How can a small protein hold on to a greasy surface while also satisfying the charges around it? That is the problem posed by this site on a GTPase from Thermoprotei. Its helices display phenylalanines and leucines, with glutamates, lysine and asparagines close by. A binder has to fit the former and avoid burying the latter without partners.

The target sequence, which may be one domain of the protein: MITVFVVGTAGCGKSTFTKTFADFLYYKSIDVIKVNVDPAVENLPYDPEVDIRDYISAKEVMDKYGLGPNGAIIAAIDLSLNYVHLIREEIEDLDADYVIIDTPGQVELFAFRKTGEVFTSFLCEKNCFILNILDAMLANSPSTFLSSLFLAEAIEFKLKETQINVLNKIDLLQNKELEKIMEWIDDPDKLVVDLQNETVGLERELGENLFHLIKNFLENTAIYPVSAVTMQGIDTIYAIIQQIVMGGEEIDTG

The starting design, a 66-residue minibinder: GEDKDEAAVNILIKIFSNFSEEQLEGALEVLEEMLKNGEVDPDFLKKLIPAIKELLKEKKEKEDDQ

All structures and outcomes here are computed, and none has been confirmed by experiment.

At the start, the binder's first helix lays I11, L12, I15 and F16 along a target surface that includes L146, F150, L206 and L210. Its second helix runs from target F112 to F157 and F217, and its third touches target N209. Each variant makes two swaps in the binder and is compared with the reference, the best design so far.

## Variant 1: K4R and E29L

In the presence of K4R and E29L, predicted binding appears greatly diminished. On the first helix, R4 keeps the salt bridge that lysine makes with target E205. On the second, L29 still rests against target F157 but cannot pair with K158 as glutamate does. Binder I11 also loses touch with target L195. The missing salt bridge is a plausible cause, though the two swaps cannot be separated. The starting design remains the reference.

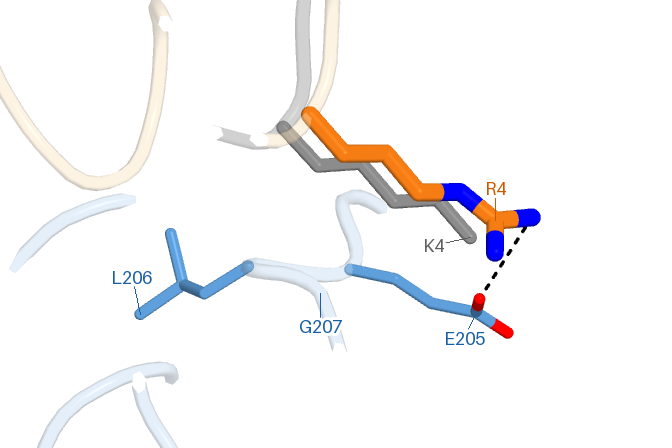
K4R beside target E205, L206 and G207, with the old side chain in gray, the new one in orange and target residues in blue. Each close-up shows one of several predicted models, with close polar atoms joined by dashes; the discussion ignores those that don't recur across predictions.

## Variant 2: F19E and S20E

Scoring F19E and S20E suggests poorer binding. In the loop after the first helix, F19 covers target S147, F150 and L151, whereas E19 offers only a hydrogen bond to S147. S20 grazes target E108, and E20 finds no lasting partner. Trading an aromatic ring for a charge on a greasy surface is probably costly, as may be placing an acid near E108. Neither swap is kept.

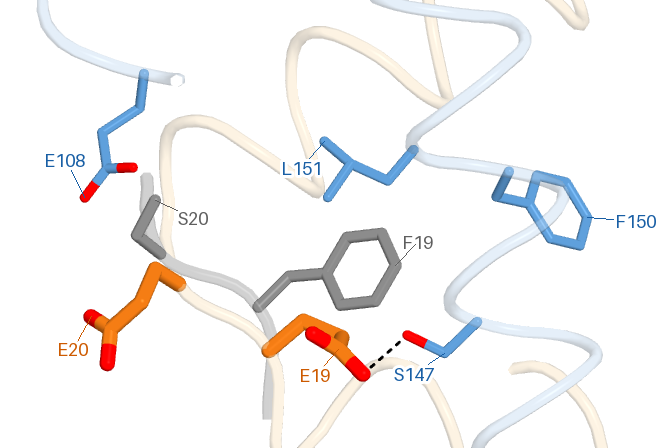
F19E and S20E with target E108, S147, F150 and L151.

## Variant 3: S20K and L31F

Per the model, binding after S20K and L31F moves upward. K20 reaches farther than serine, forming a salt bridge with target E108 and a hydrogen bond to Q106. On the second helix, L31 touches only target F150, while the larger F31 spans F150, L213 and F217. Charge pairing and fuller hydrophobic packing could each contribute. This variant becomes the reference.

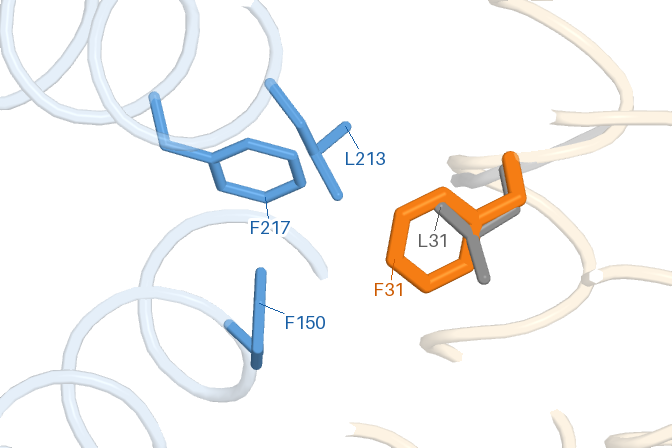
L31F among target F150, L213 and F217.

## Variant 4: E33Y and M34K

Let's talk about E33Y and M34K, both on the second helix. They leave predicted binding about the same. Y33 leans on target F157, as glutamate does. K34 gains a salt bridge with target E153 and keeps methionine's contact with L213, but target F217 loses its contacts with binder positions 30, 31 and 34. The new charge pair may be offset by the lost packing. The reference stands.

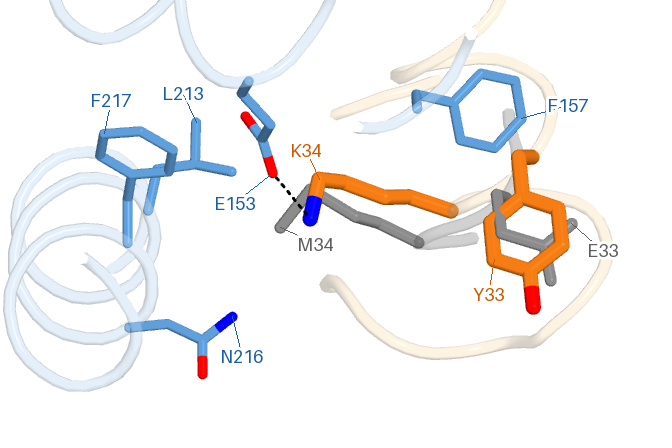
M34K and E33Y with target E153, F157, L213, N216 and F217.

## Variant 5: L12F and F31Y

For the L12F and F31Y variant, the computed strength of binding shrinks sharply. F12 keeps leucine's contacts with target F150 and L210 and extends to L213. Y31 holds L213 and F217 but loses F150. Nearby, binder V30 leaves target F217 and binder V40 leaves L213, although binder I15 gains F150. The extra ring may crowd this region, and tyrosine's hydroxyl may be ill suited to such nonpolar surroundings. Both swaps are dropped.

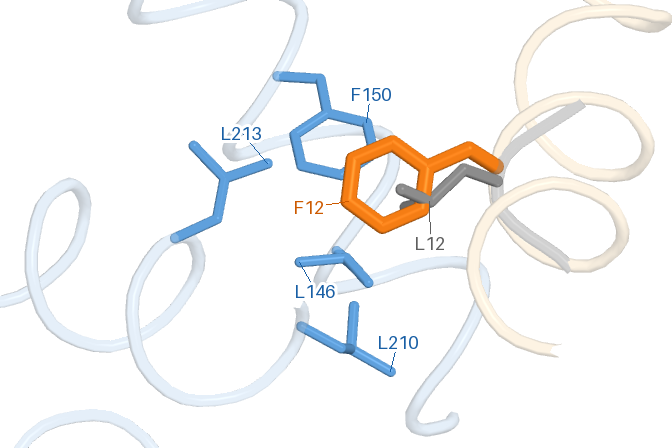
L12F near target L146, F150, L210 and L213.

## Variant 6: F31V and F44S

The model rates F31V with F44S as strongly unfavorable. Valine is much shorter than phenylalanine, and V31 retains no steady contact with target F150, L213 or F217. On the third helix, S44 still touches target N209 and adds a hydrogen bond to it, while binder D41 loses its hold on that residue. One new hydrogen bond seems a poor exchange for two aromatic rings. The reference is unchanged.

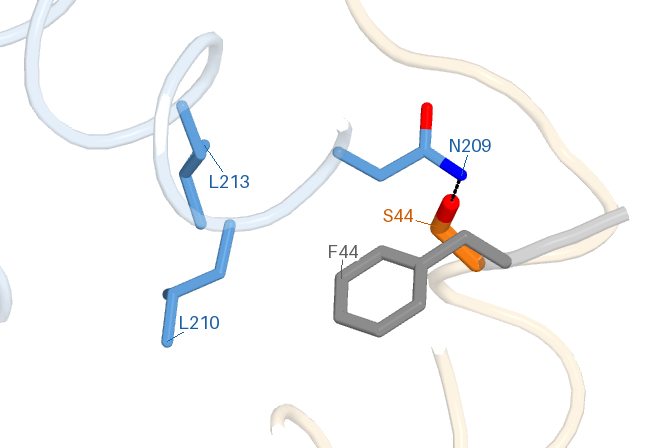
F44S near target N209, L210 and L213.

## Variant 7: E22P and M34K

With E22P and M34K, predicted binding appears enhanced. Position 22 exchanges contact with target F112 for contact with E108. Proline suits the beginning of a helix, and it removes a negative charge near that target glutamate. K34 again pairs with target E153, this time keeping F217 and hydrogen bonding to N216, though it leaves L213.

Elsewhere, binder I15 gains target F150, and binder E39 bonds to N216 while coming close to the like-charged E153. Binder D41 loses its hydrogen bond to N209. Since M34K brings no net gain alongside E33Y, the benefit may come from proline or from the combination. Both swaps enter the new reference.

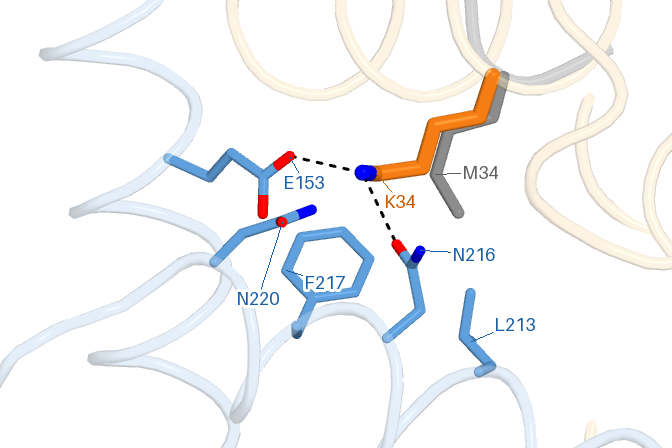
M34K with target E153, L213, N216, F217 and N220.

## Variant 8: L12I and E33Y

Scoring L12I and E33Y suggests essentially unchanged binding. Isoleucine, the same size as leucine, meets the same target residues, F150 and L210. Y33 again simply preserves the contact with target F157. Binder F19 shifts from target S147 and F150 to L151, and binder K20 loses its bond to Q106, at no evident net cost. The reference stays.

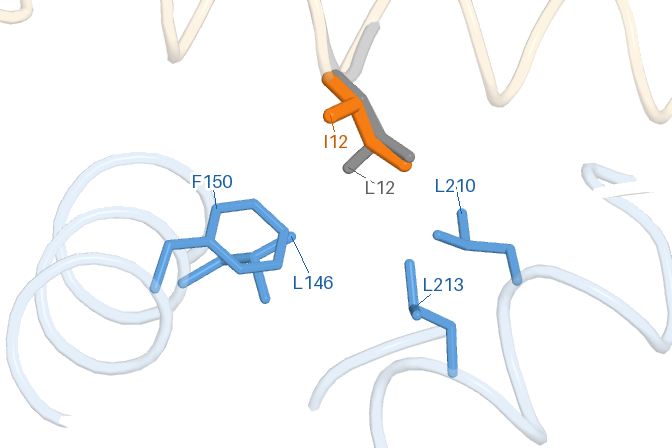
L12I near target L146, F150, L210 and L213.

## Variant 9: K4P and A27V

After K4P and A27V, modelled binding moves neither up nor down. P4 gives up lysine's salt bridge with target E205 and lies against L206, while binder E2 picks up a salt bridge with target R204. On the second helix, A27 only brushes target A154, and the larger V27 reaches F150. The charge pair at position 4 therefore looks replaceable, at least in this setting. Neither swap is carried forward.

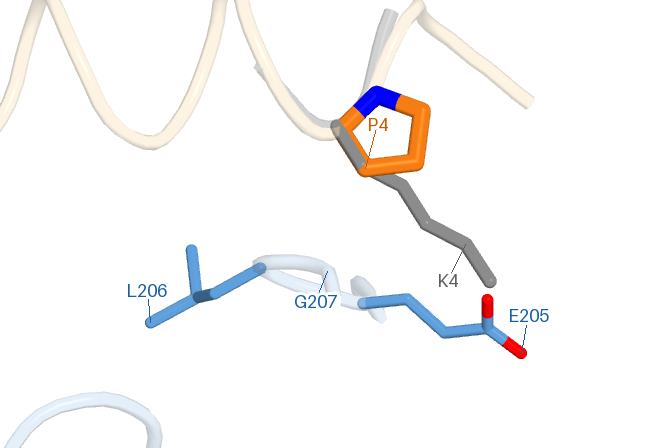
K4P beside target E205, L206 and G207.

## Variant 10: I11V and Q23N

Consider I11V and Q23N, which are predicted to hurt binding badly. Each shortens a side chain by one carbon. V11 keeps target L206 but exchanges L195 and T199 for L202. Q23 hydrogen bonds to target E108 and rests on F112 and L151; N23 keeps only L151 of these and bonds to the backbone of S147.

The whole binder shifts, and its K4 and D5 lose their polar links to target E205 and N209. Side-chain reach at one or both positions may help set how the binder sits. The variant is discarded.

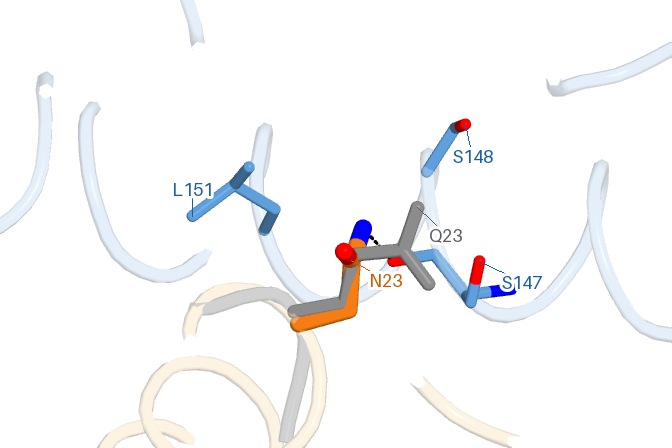
Q23N with target S147, S148 and L151, with the old binder laid onto the new pose.

## Variant 11: E2L and A7K

For the E2L and A7K variant, the predicted strength of binding persists. Position 2 has no steady target contact as either residue. A7, on the first helix, skims target R204 and L206, and K7 brings a positive charge near that arginine. Any repulsion seems small, perhaps because both flexible side chains can turn toward water. The reference is retained.

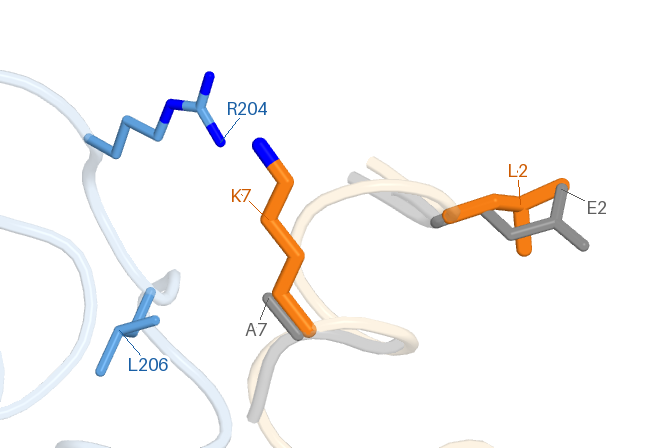
A7K and E2L, with target R204 and L206.

## Variant 12: A7K and I11L

A7K with I11L has no appreciable computed effect. Here K7, like alanine, makes only glancing contact with target R204 and L206. L11 preserves isoleucine's contacts with target L195, T199 and L206, which the shorter valine does not fully manage. Size may matter more than branching at this position. The reference stands.

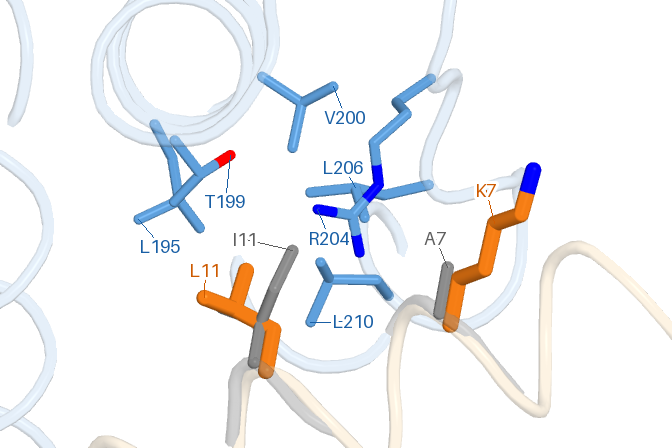
I11L and A7K with target L195, T199, V200, R204, L206 and L210.

## Variant 13: V40L and D64A

In the presence of V40L and D64A, predicted binding appears largely unaffected. In the loop before the third helix, L40 touches target L213 and N216 just as valine does. Position 64 stays clear of the target. Binder K20 and Q23 lose their hydrogen bonds to target Q106 and E108, which suggests that these bonds are not essential. Neither swap is adopted.

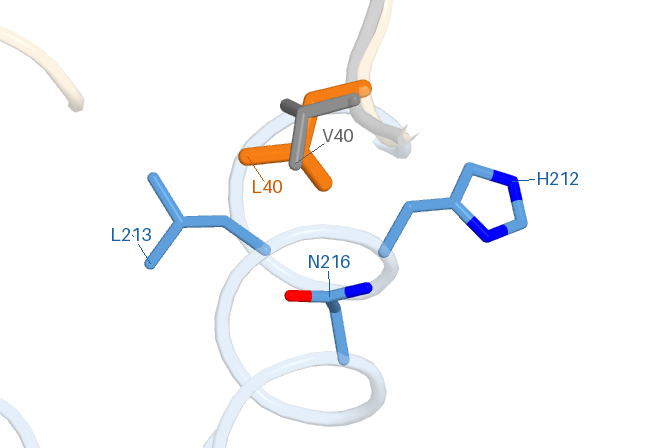
V40L near target H212, L213 and N216.

## Variant 14: A7K and A27V

Scoring A7K and A27V suggests little change in binding. K7 again approaches target R204, and V27 again reaches target F150. As in variant 9, binder F44 gains target L213 while binder K34 loses its packing against N216. An additional hydrophobic contact does not necessarily bring a net gain, and the reference stays.

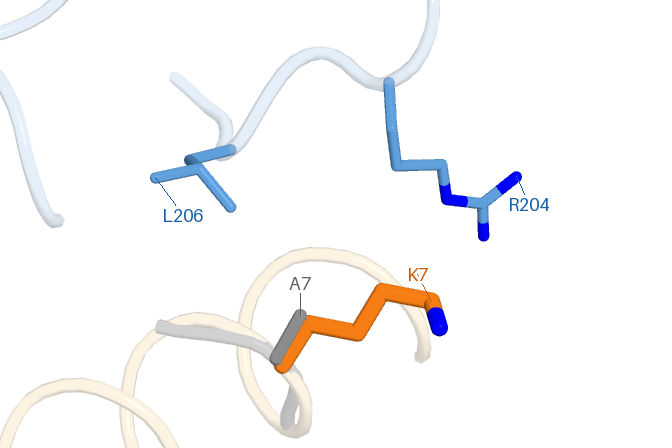
A7K near target R204 and L206.

## Variant 15: P22G and E29F

Per the model, binding after P22G and E29F moves steeply downward. G22 loses proline's contact with target E108 and scarcely meets F112; glycine may also loosen the start of the second helix. F29 keeps target F157 but forfeits the salt bridge with K158. That echoes variant 1, although glycine could share the blame. Both swaps are dropped.

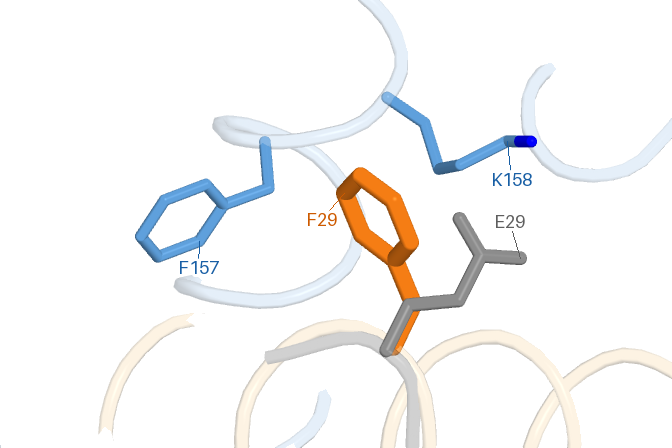
E29F beside target F157 and K158.

## Variant 16: A7K and L45M

Now take A7K and L45M, which make no real difference to predicted binding. K7 once more sits near target R204, and position 45, on the third helix, has no steady target contact before or after. Binder V40 loses target L213 and N216, while binder E39 moves away from the like-charged E153. These peripheral changes may be minor or may cancel. The reference holds.

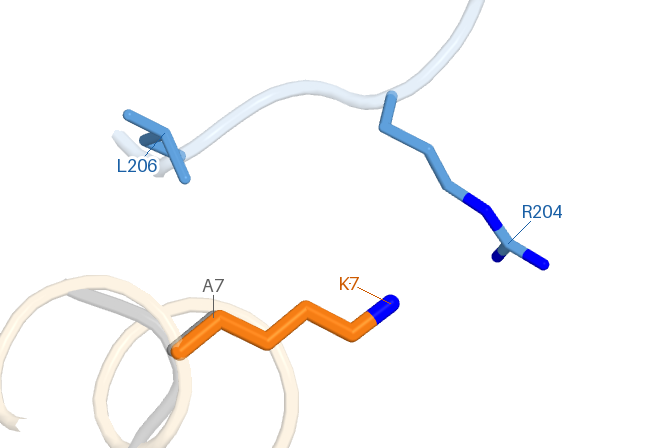
A7K with target R204 and L206.

## Variant 17: E29R and F44W

For the E29R and F44W variant, the expected strength of binding shrinks. W44 broadens phenylalanine's contact with target N209 to include L210 and L213. R29 stays on target F157, but its positive charge cannot pair with K158. All three replacements of E29 lose this salt bridge and fare worse, which points to its importance, though each comes with a second swap. This variant is not kept.

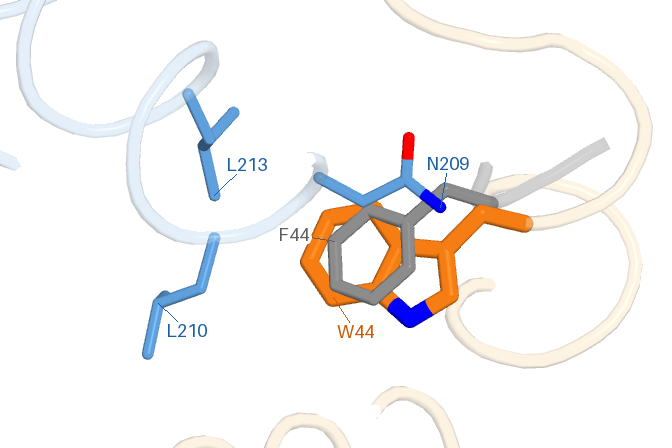
F44W near target N209, L210 and L213.

## What the target wants

The best design overall is variant 7, which carries S20K, E22P, L31F and M34K. It has a confidently modelled interface and is predicted to bind better than the starting design.

Its sequence: GEDKDEAAVNILIKIFSNFKEPQLEGALEVFEEKLKNGEVDPDFLKKLIPAIKELLKEKKEKEDDQ

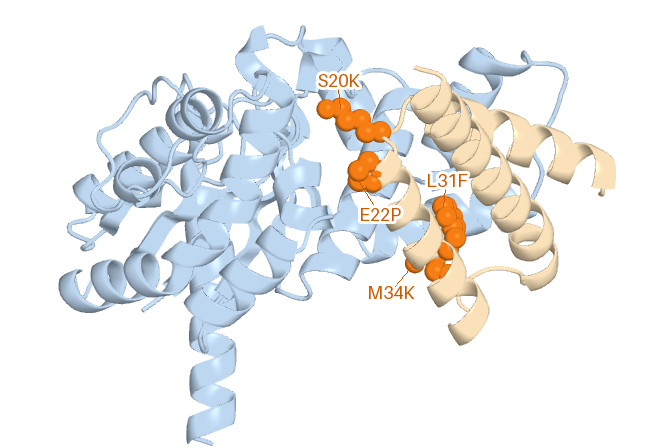
The final complex, with the target in pale blue, the binder in pale orange and the side chains that differ from the start as orange spheres.

The predictions favor a closely fitted hydrophobic center around target F150. On the binder, that means isoleucine or leucine at 11 and 12, and phenylalanine at 19 and at 31, where the ring spans target F150, L213 and F217. Binder I15, F16 and V30 complete this surface but are never varied.

Around that center, the predictions favor complementary charges: binder E29 for target K158, K20 for target E108 and, less certainly, K34 for target E153. Proline at 22 and glutamine at 23 appear to suit the surface near target E108. Binder positions 2, 4, 7, 27, 33, 40, 45 and 64 look more tolerant.

Because the swaps come in pairs, what to avoid is an inference. The predictions argue against removing the acid at 29, adding acids at 19 and 20, shortening 11 and 23, or placing glycine at 22. They also disfavor an aromatic ring at 12, serine at 44, and either a small side chain or a hydroxyl-bearing ring at 31.